Side-chain swaps in a minibinder against a SinR family protein

A lysine projected from a helix of the target, a SinR family protein from Pseudomonadota, offering both a positive charge and a long hydrocarbon stem to a helical binder of 63 residues. All structures and outcomes described here were computed predictions, and none was tested by experiment.

Target sequence: MAVYVVTWNLNKEGAAYTTARATFLKHLAKYDNTQDSGLETVRWISTNESAQQVSDYLRQKLDDNDRLFVSKVVSGTHAGWLEKSVWTWIDARL

Starting binder: MSPREMEELMDRGDISDRTLDAAADLVLRAEAAGDEELARRYARLFERMIPVYMASRRRRAAQ

Backbone model:
């Protein structure tokens, strides 16, 4: 099992943004995941899949104007300012 | 499904795959109907459902 940080940008406005976000998050929910309430376009996921497999899957619900980045979280190499529950979630799955 | 029903499902803590899909569909339907305020309301509730759905899915996998 690995933990990935996933970040994206949906280059849309108004109602189109709202529906694109709902569609993308439903798709991402295939993976066990968590979010910090202060980081609207970041989620951590837990999976046995590779970063490439995760990226290929998540891209299915993005268009050419969107952005996506997926990176593995390595124990002992990460730091930040997050809600405690998010740290607990991450650390339990590393 | 109504906003009140979505809150009741979250309170019970048992959200199926079908329920999560239906919640996402409500956002899309509200947007297609031109009701931006309702779409935003459904979207906020849908996002609140995600962690409850994850906990529910983990419980089902453990059974």
């Amino acid at each position: 099992m690995a933990v990935y940080v996933v970040t994206w940008n949906l280059n849309k406005e108004g109602a189109a943004y709202t529906t694109a976000r709902a569609t993308f998050l439903k798709h991402l929910a295939k993976y066990d995941n968590t979010q910090d309430s202060g980081l609207e376009t970041v989620r951590w996921i837990s999976t046995n899949e590779s970063a490439q497999q995760v990226s290929d899957y998540l891209r299915q619900k993005l268009d050419d104007n969107d952005r996506l980045f997926v990176s593995k979280v390595v124990s002992g190499t990460h730091a930040g300012w997050l809600e405690k529950s998010v740290w607990t979630w991450i650390d339990a799955r590393l | 499904m109504s906003p009140r029903e979505m809150e009741e499902l979250m309170d019970r803590g048992d959200i199926s795959d079908r329920t999560l899909d239906a919640a996402a569909d409500l956002v899309l339907r509200a947007e297609a109907a031109g009701d931006e305020e309702l779409a935003r309301r459904y979207a906020r509730l849908f996002e609140r459902m995600i962690p409850v759905y994850m906990a529910s899915r983990r419980r089902r996998a453990a059974q």

That lysine, target Lys26, formed a salt bridge with binder Asp21 and lay against binder Ala24 and Phe46. The binder's second and third helices supplied the interface. Each mutant was made from, and compared with, the baseline, meaning the best design so far. Below, residues belong to the binder unless marked as the target's.

1. With Glu47Gln and Ile50Tyr in place, the binder was predicted to bind far worse. In helix 3, Glu47 had paired with target Arg21, and both residues had rested on target Leu25. The mutant could not be placed reliably on the target, so the lost charge and the bulky ring remained only possible causes.

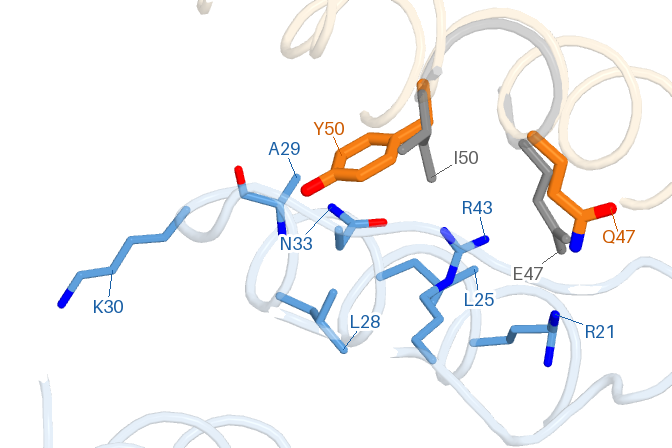
Ile50Tyr and Glu47Gln are overlaid on the earlier pose, with old side chains gray, new ones orange, and target residues including Arg21 and Leu25 blue. Only one of the repeated predictions is pictured each time, with dashes for its possible hydrogen bonds; a bond that most other predictions lack is treated as absent in the text.

2. Met54Leu brought a large improvement in predicted affinity and entered the baseline. Methionine, late in helix 3, had touched target Ala29 and Asp32, whereas leucine met target Asn33. A branched, less flexible hydrophobic side chain may have fitted this loop better.

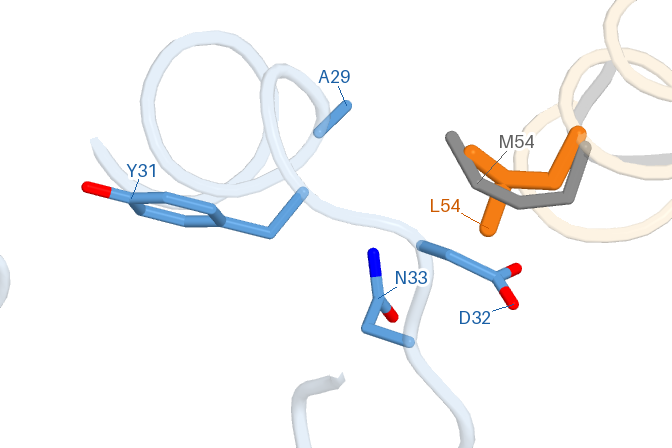
Met54Leu is shown with target Ala29, Asp32 and Asn33.

3. The Ile50Val mutant was expected to lose a great deal of affinity. Isoleucine had lain against target Leu25, while valine only grazed target Arg43. One carbon shorter, it apparently could not reach its hydrophobic partner.

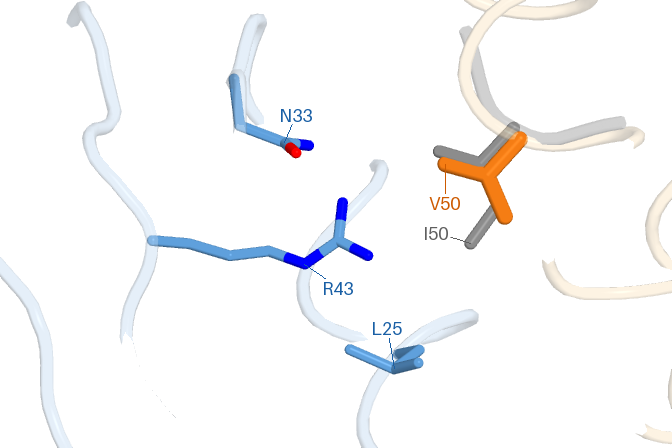
Ile50Val is shown with target Leu25, Asn33 and Arg43.

4. With Ala39Ser and Phe46Met in helix 3, modelled binding was far weaker. The Phe46 ring had covered target Ala22, Leu25 and Lys26; methionine met target Thr18, Thr19 and Ala22 as the binder shifted and helix 2 rearranged its contacts. Position 39 stayed marginal, making the ring's loss the likelier, though unisolated, cause.

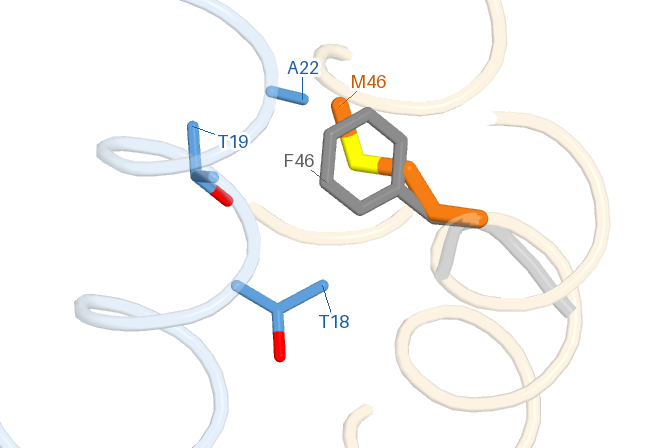
Phe46Met appears beside target Thr18, Thr19 and Ala22, with the old binder overlaid on the new pose.

5. Leu28Asn with Arg58Lys gave a decline in predicted affinity. Asn28, in helix 2, still touched target Thr19, though with a more polar surface, and Glu31 lost that contact. Lys58 lacked arginine's salt bridge to target Asp32 yet stayed near the positive target Arg93. Either swap could have been responsible.

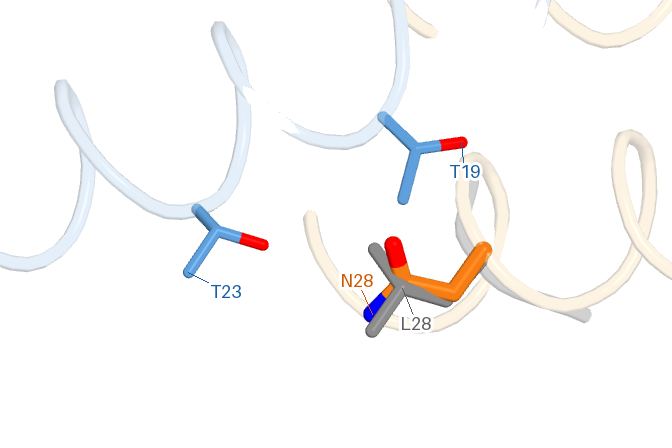
Leu28Asn is shown with target Thr19 and Thr23.

6. The mutant carrying Glu31Val and Arg57Asp was expected to keep about the baseline's affinity and was not retained. Position 31, in helix 2, kept target Ala15 and traded target Thr19 for Thr18. Asp57 lost arginine's hydrogen bonds to the backbone of target Ala29 and Lys30. The valine, or a new salt bridge from Asp17 to target Lys26, may have compensated.

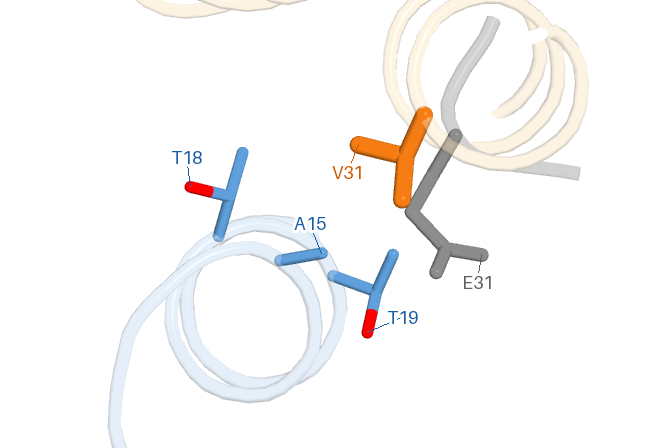
Glu31Val is shown with target Ala15, Thr18 and Thr19.

7. With Leu20Arg, the binder was predicted to bind worse. This helix 2 leucine had only brushed target Ala29, and arginine found no lasting partner. So small a change in contacts did not explain the decline.

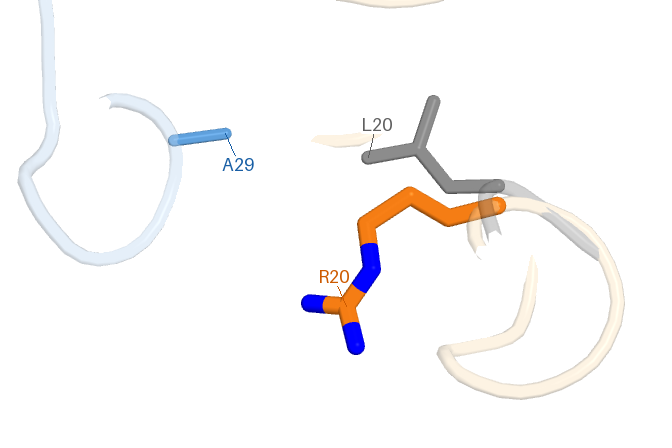
Leu20Arg is shown near target Ala29.

8. Thr19Gln with Ala24His improved computed affinity, and both helix 2 swaps joined the baseline. Ala24 had reached only target Lys26; histidine also lay against target Ala22 and Thr23, hydrogen bonding to the latter. Leu54 gained target Ala29, while Phe46 lost target Leu25. Binder position 19 made no steady contact, so the polar ring seemed the likelier contributor.

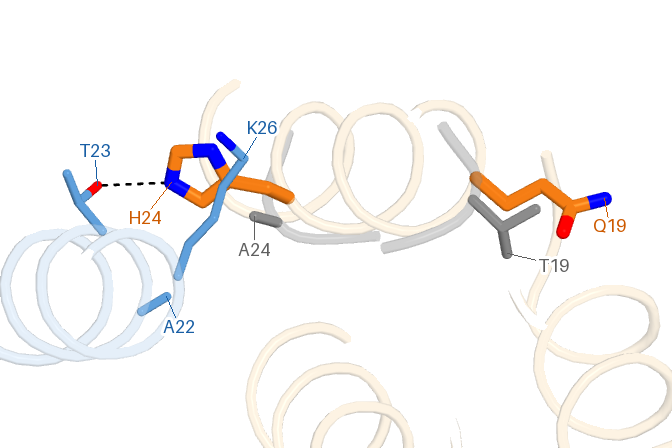
Ala24His and Thr19Gln are shown with target Ala22, Thr23 and Lys26.

9. The Asp11Asn and Arg57Lys mutant was predicted to roughly match the baseline, which stayed unchanged. Position 11, in helix 1, did not engage the target. Lysine, also a hydrogen bond donor, preserved the bonds to the backbone of target Ala29 and Lys30, and Tyr53 settled against target Ala29.

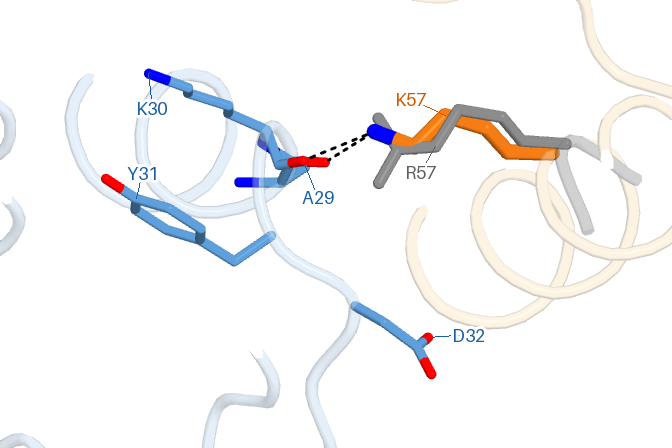
Arg57Lys is shown with target Ala29 through Asp32.

10. With Ile50Val and Leu54Glu, modelled binding was far worse. Val50 only skimmed target Leu25 and Ala29. Glu54 kept target Ala29 and hydrogen bonded to target Asn33, but brought negative charge to a loop bearing target Asp32. Because Ile50Val had been very costly alone, the glutamate's share was unclear.

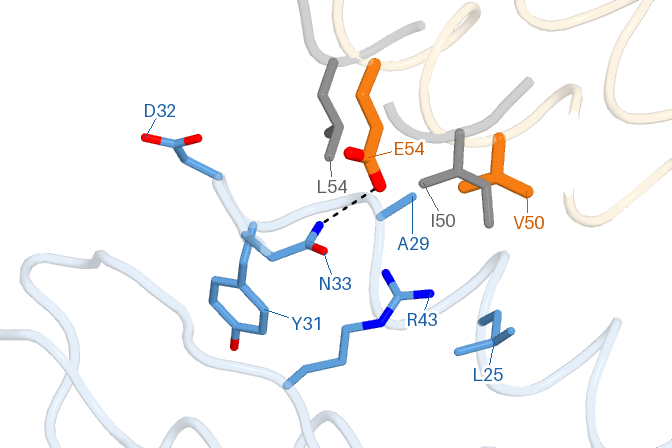
Leu54Glu and Ile50Val are shown with target Leu25, Ala29, Asp32 and Asn33.

11. Arg57Phe produced a decline in predicted affinity. Lacking a side-chain donor, phenylalanine lost the hydrogen bonds to target Ala29 and Lys30, where the end of a helix typically exposes backbone carbonyls. A new contact between Tyr53 and target Ala29 apparently did not make up the difference.

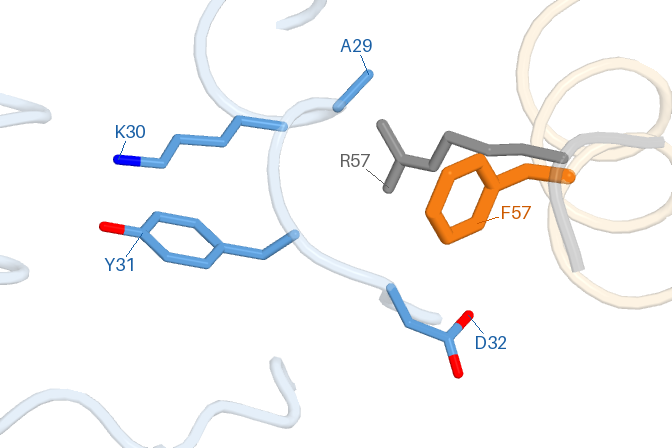
Arg57Phe is shown with target Ala29 through Asp32.

12. The Leu26Met mutant was expected to bind about as well as the baseline and was not kept. Neither side chain at this helix 2 position steadily touched the target, which probably explained the tolerance.

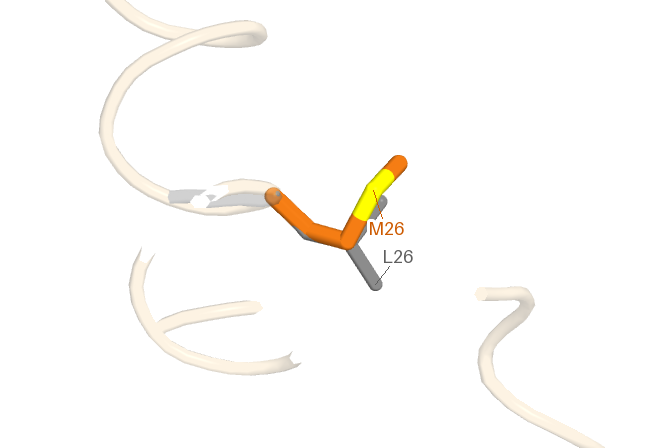
Leu26Met is shown with no target residue near enough to draw.

13. With His24Val and Ala39Leu, predicted binding was about the same, and the baseline stood. Val24 kept only target Lys26, giving up the hydrogen bond, while the larger Leu39 reached target Ala15 and Thr18. Phe46 also regained target Leu25. Added hydrophobic contact may have offset the loss of histidine.

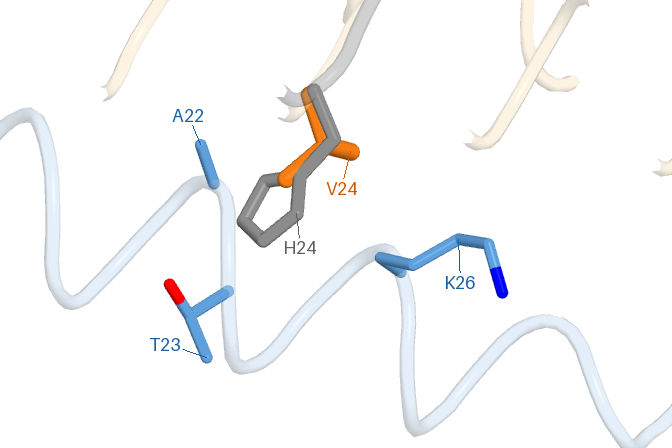
His24Val is shown with target Ala22, Thr23 and Lys26.

14. Glu31Arg with Leu54Tyr caused a steep decline in computed affinity. Glu31 had touched target Ala15 and Thr19, and Leu54 target Ala29 and Asn33. Larger residues at both ends of the interface may have crowded it, but no dependable arrangement of the complex emerged to support that reading.

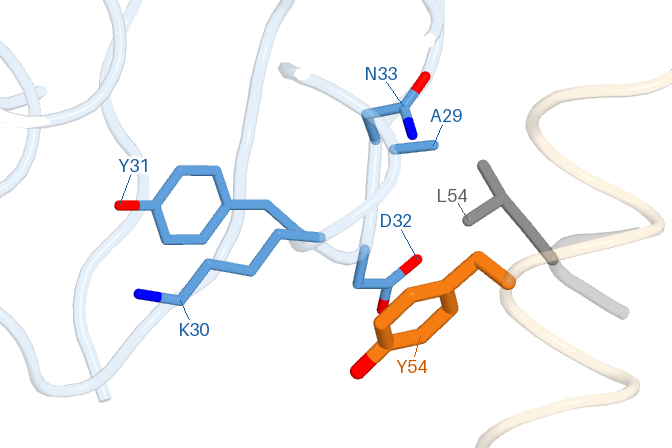
Leu54Tyr is shown with target Ala29 through Asn33.

15. The Glu47Trp and Arg57Val mutant was predicted to lose affinity. Tryptophan spread over target Thr18, Arg21, Ala22 and Leu25 and bonded to the backbone of target Thr18, but the salt bridge to target Arg21 was gone. Val57 lost its position's hydrogen bonds. Broader contact seemingly failed to repay these polar losses.

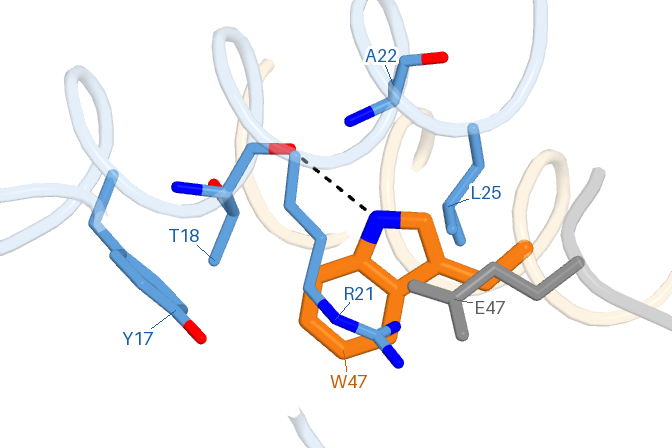
Glu47Trp is shown with target Thr18, Arg21, Ala22 and Leu25.

16. With Arg12Ser and His24Ala, the binder was expected to bind worse. Position 12, in helix 1, had no steady target partner, whereas Ala24 gave up target Ala22 and Thr23. Since Gln19 was still present, this strengthened the inference that histidine had driven the gain in mutant 8.

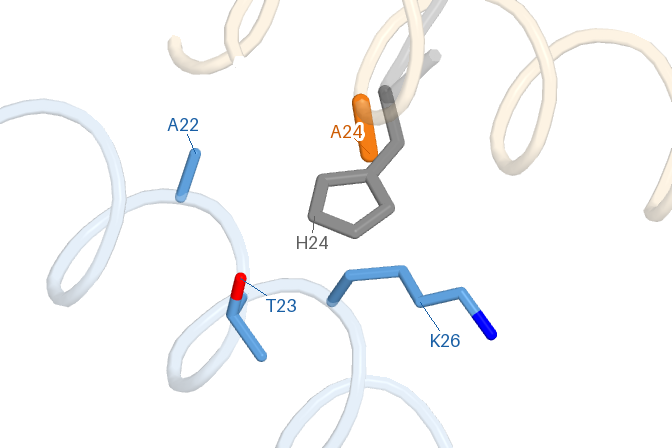
His24Ala is shown with target Ala22, Thr23 and Lys26.

17. Asp21Gly with Arg57Ile brought a large decline in predicted affinity. Glycine removed the salt bridge to target Lys26 and may have loosened helix 2, while isoleucine lost the bonds to the target backbone. The drop exceeded that for Arg57Phe alone, suggesting that Asp21 mattered too.

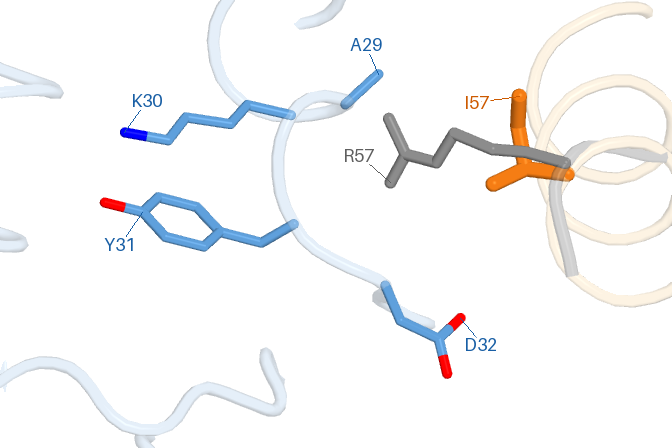
Arg57Ile is shown with target Ala29 through Asp32.

18. The Glu31Ala and Arg57Lys mutant was predicted to gain affinity and became the baseline. Ala31 only grazed target Ala15 and Thr19, Lys57 kept the backbone hydrogen bonds, and Tyr53 met target Ala29. Arg57Lys had brought no evident gain in mutant 9, which pointed to alanine. It perhaps helped by favoring the helix or by removing a charge from an uncharged patch.

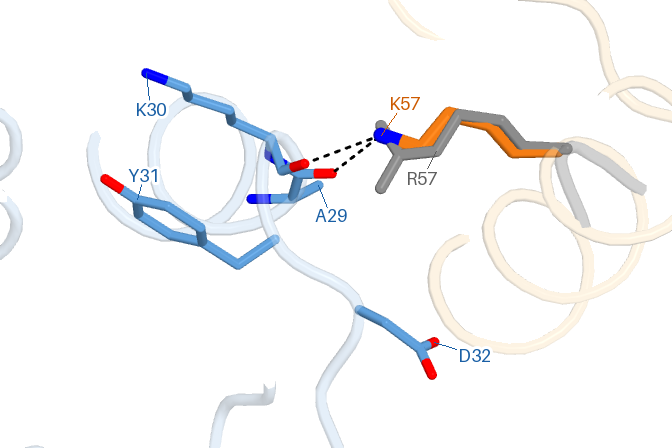
Arg57Lys is shown with target Ala29 through Asp32.

Mutant 18 was the best design overall, carrying Thr19Gln, Ala24His, Glu31Ala, Met54Leu and Arg57Lys. It was predicted to bind far better than the start, with a confidently modelled interface.

Final binder: MSPREMEELMDRGDISDRQLDAAHDLVLRAAAAGDEELARRYARLFERMIPVYLASKRRRAAQ

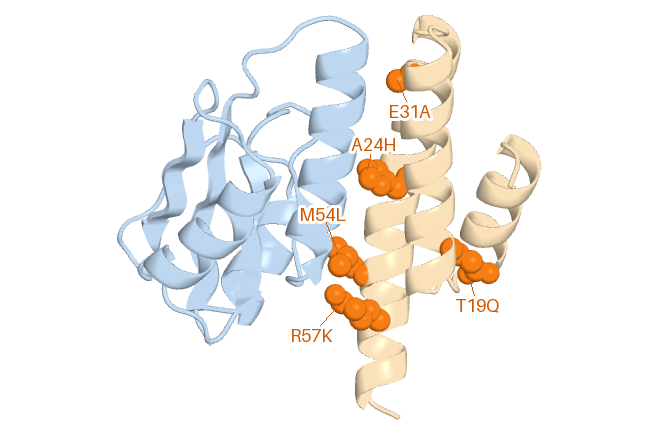
The final complex is shown with the target pale blue, the binder pale orange, and side chains that differ from the start as orange spheres.

The predictions favored a closely fitted hydrophobic strip on helix 3: Phe46 against target Ala22 and Lys26, Ile50 against target Leu25, and Leu54 against target Ala29 and Asn33. Single swaps supported isoleucine over valine at 50 and leucine over methionine at 54. On helix 2, Val27 and Leu28 covered target Thr19, and paired swaps pointed to histidine at 24, bonded to target Thr23, and a small, uncharged residue at 31.

Around that strip, the favored designs paired Asp21 with target Lys26, Glu47 with target Arg21 and Arg58 with target Asp32, although none of these bridges was varied alone. Lysine or arginine at 57 supplied donors for the target backbone. The predictions argued against shortening Ile50, placing arginine at 20, or removing the donor at 57 without compensation. On the weaker evidence of paired swaps, they also disfavored losing the Phe46 ring, breaking the salt bridges, or putting tyrosine at 50 or 54.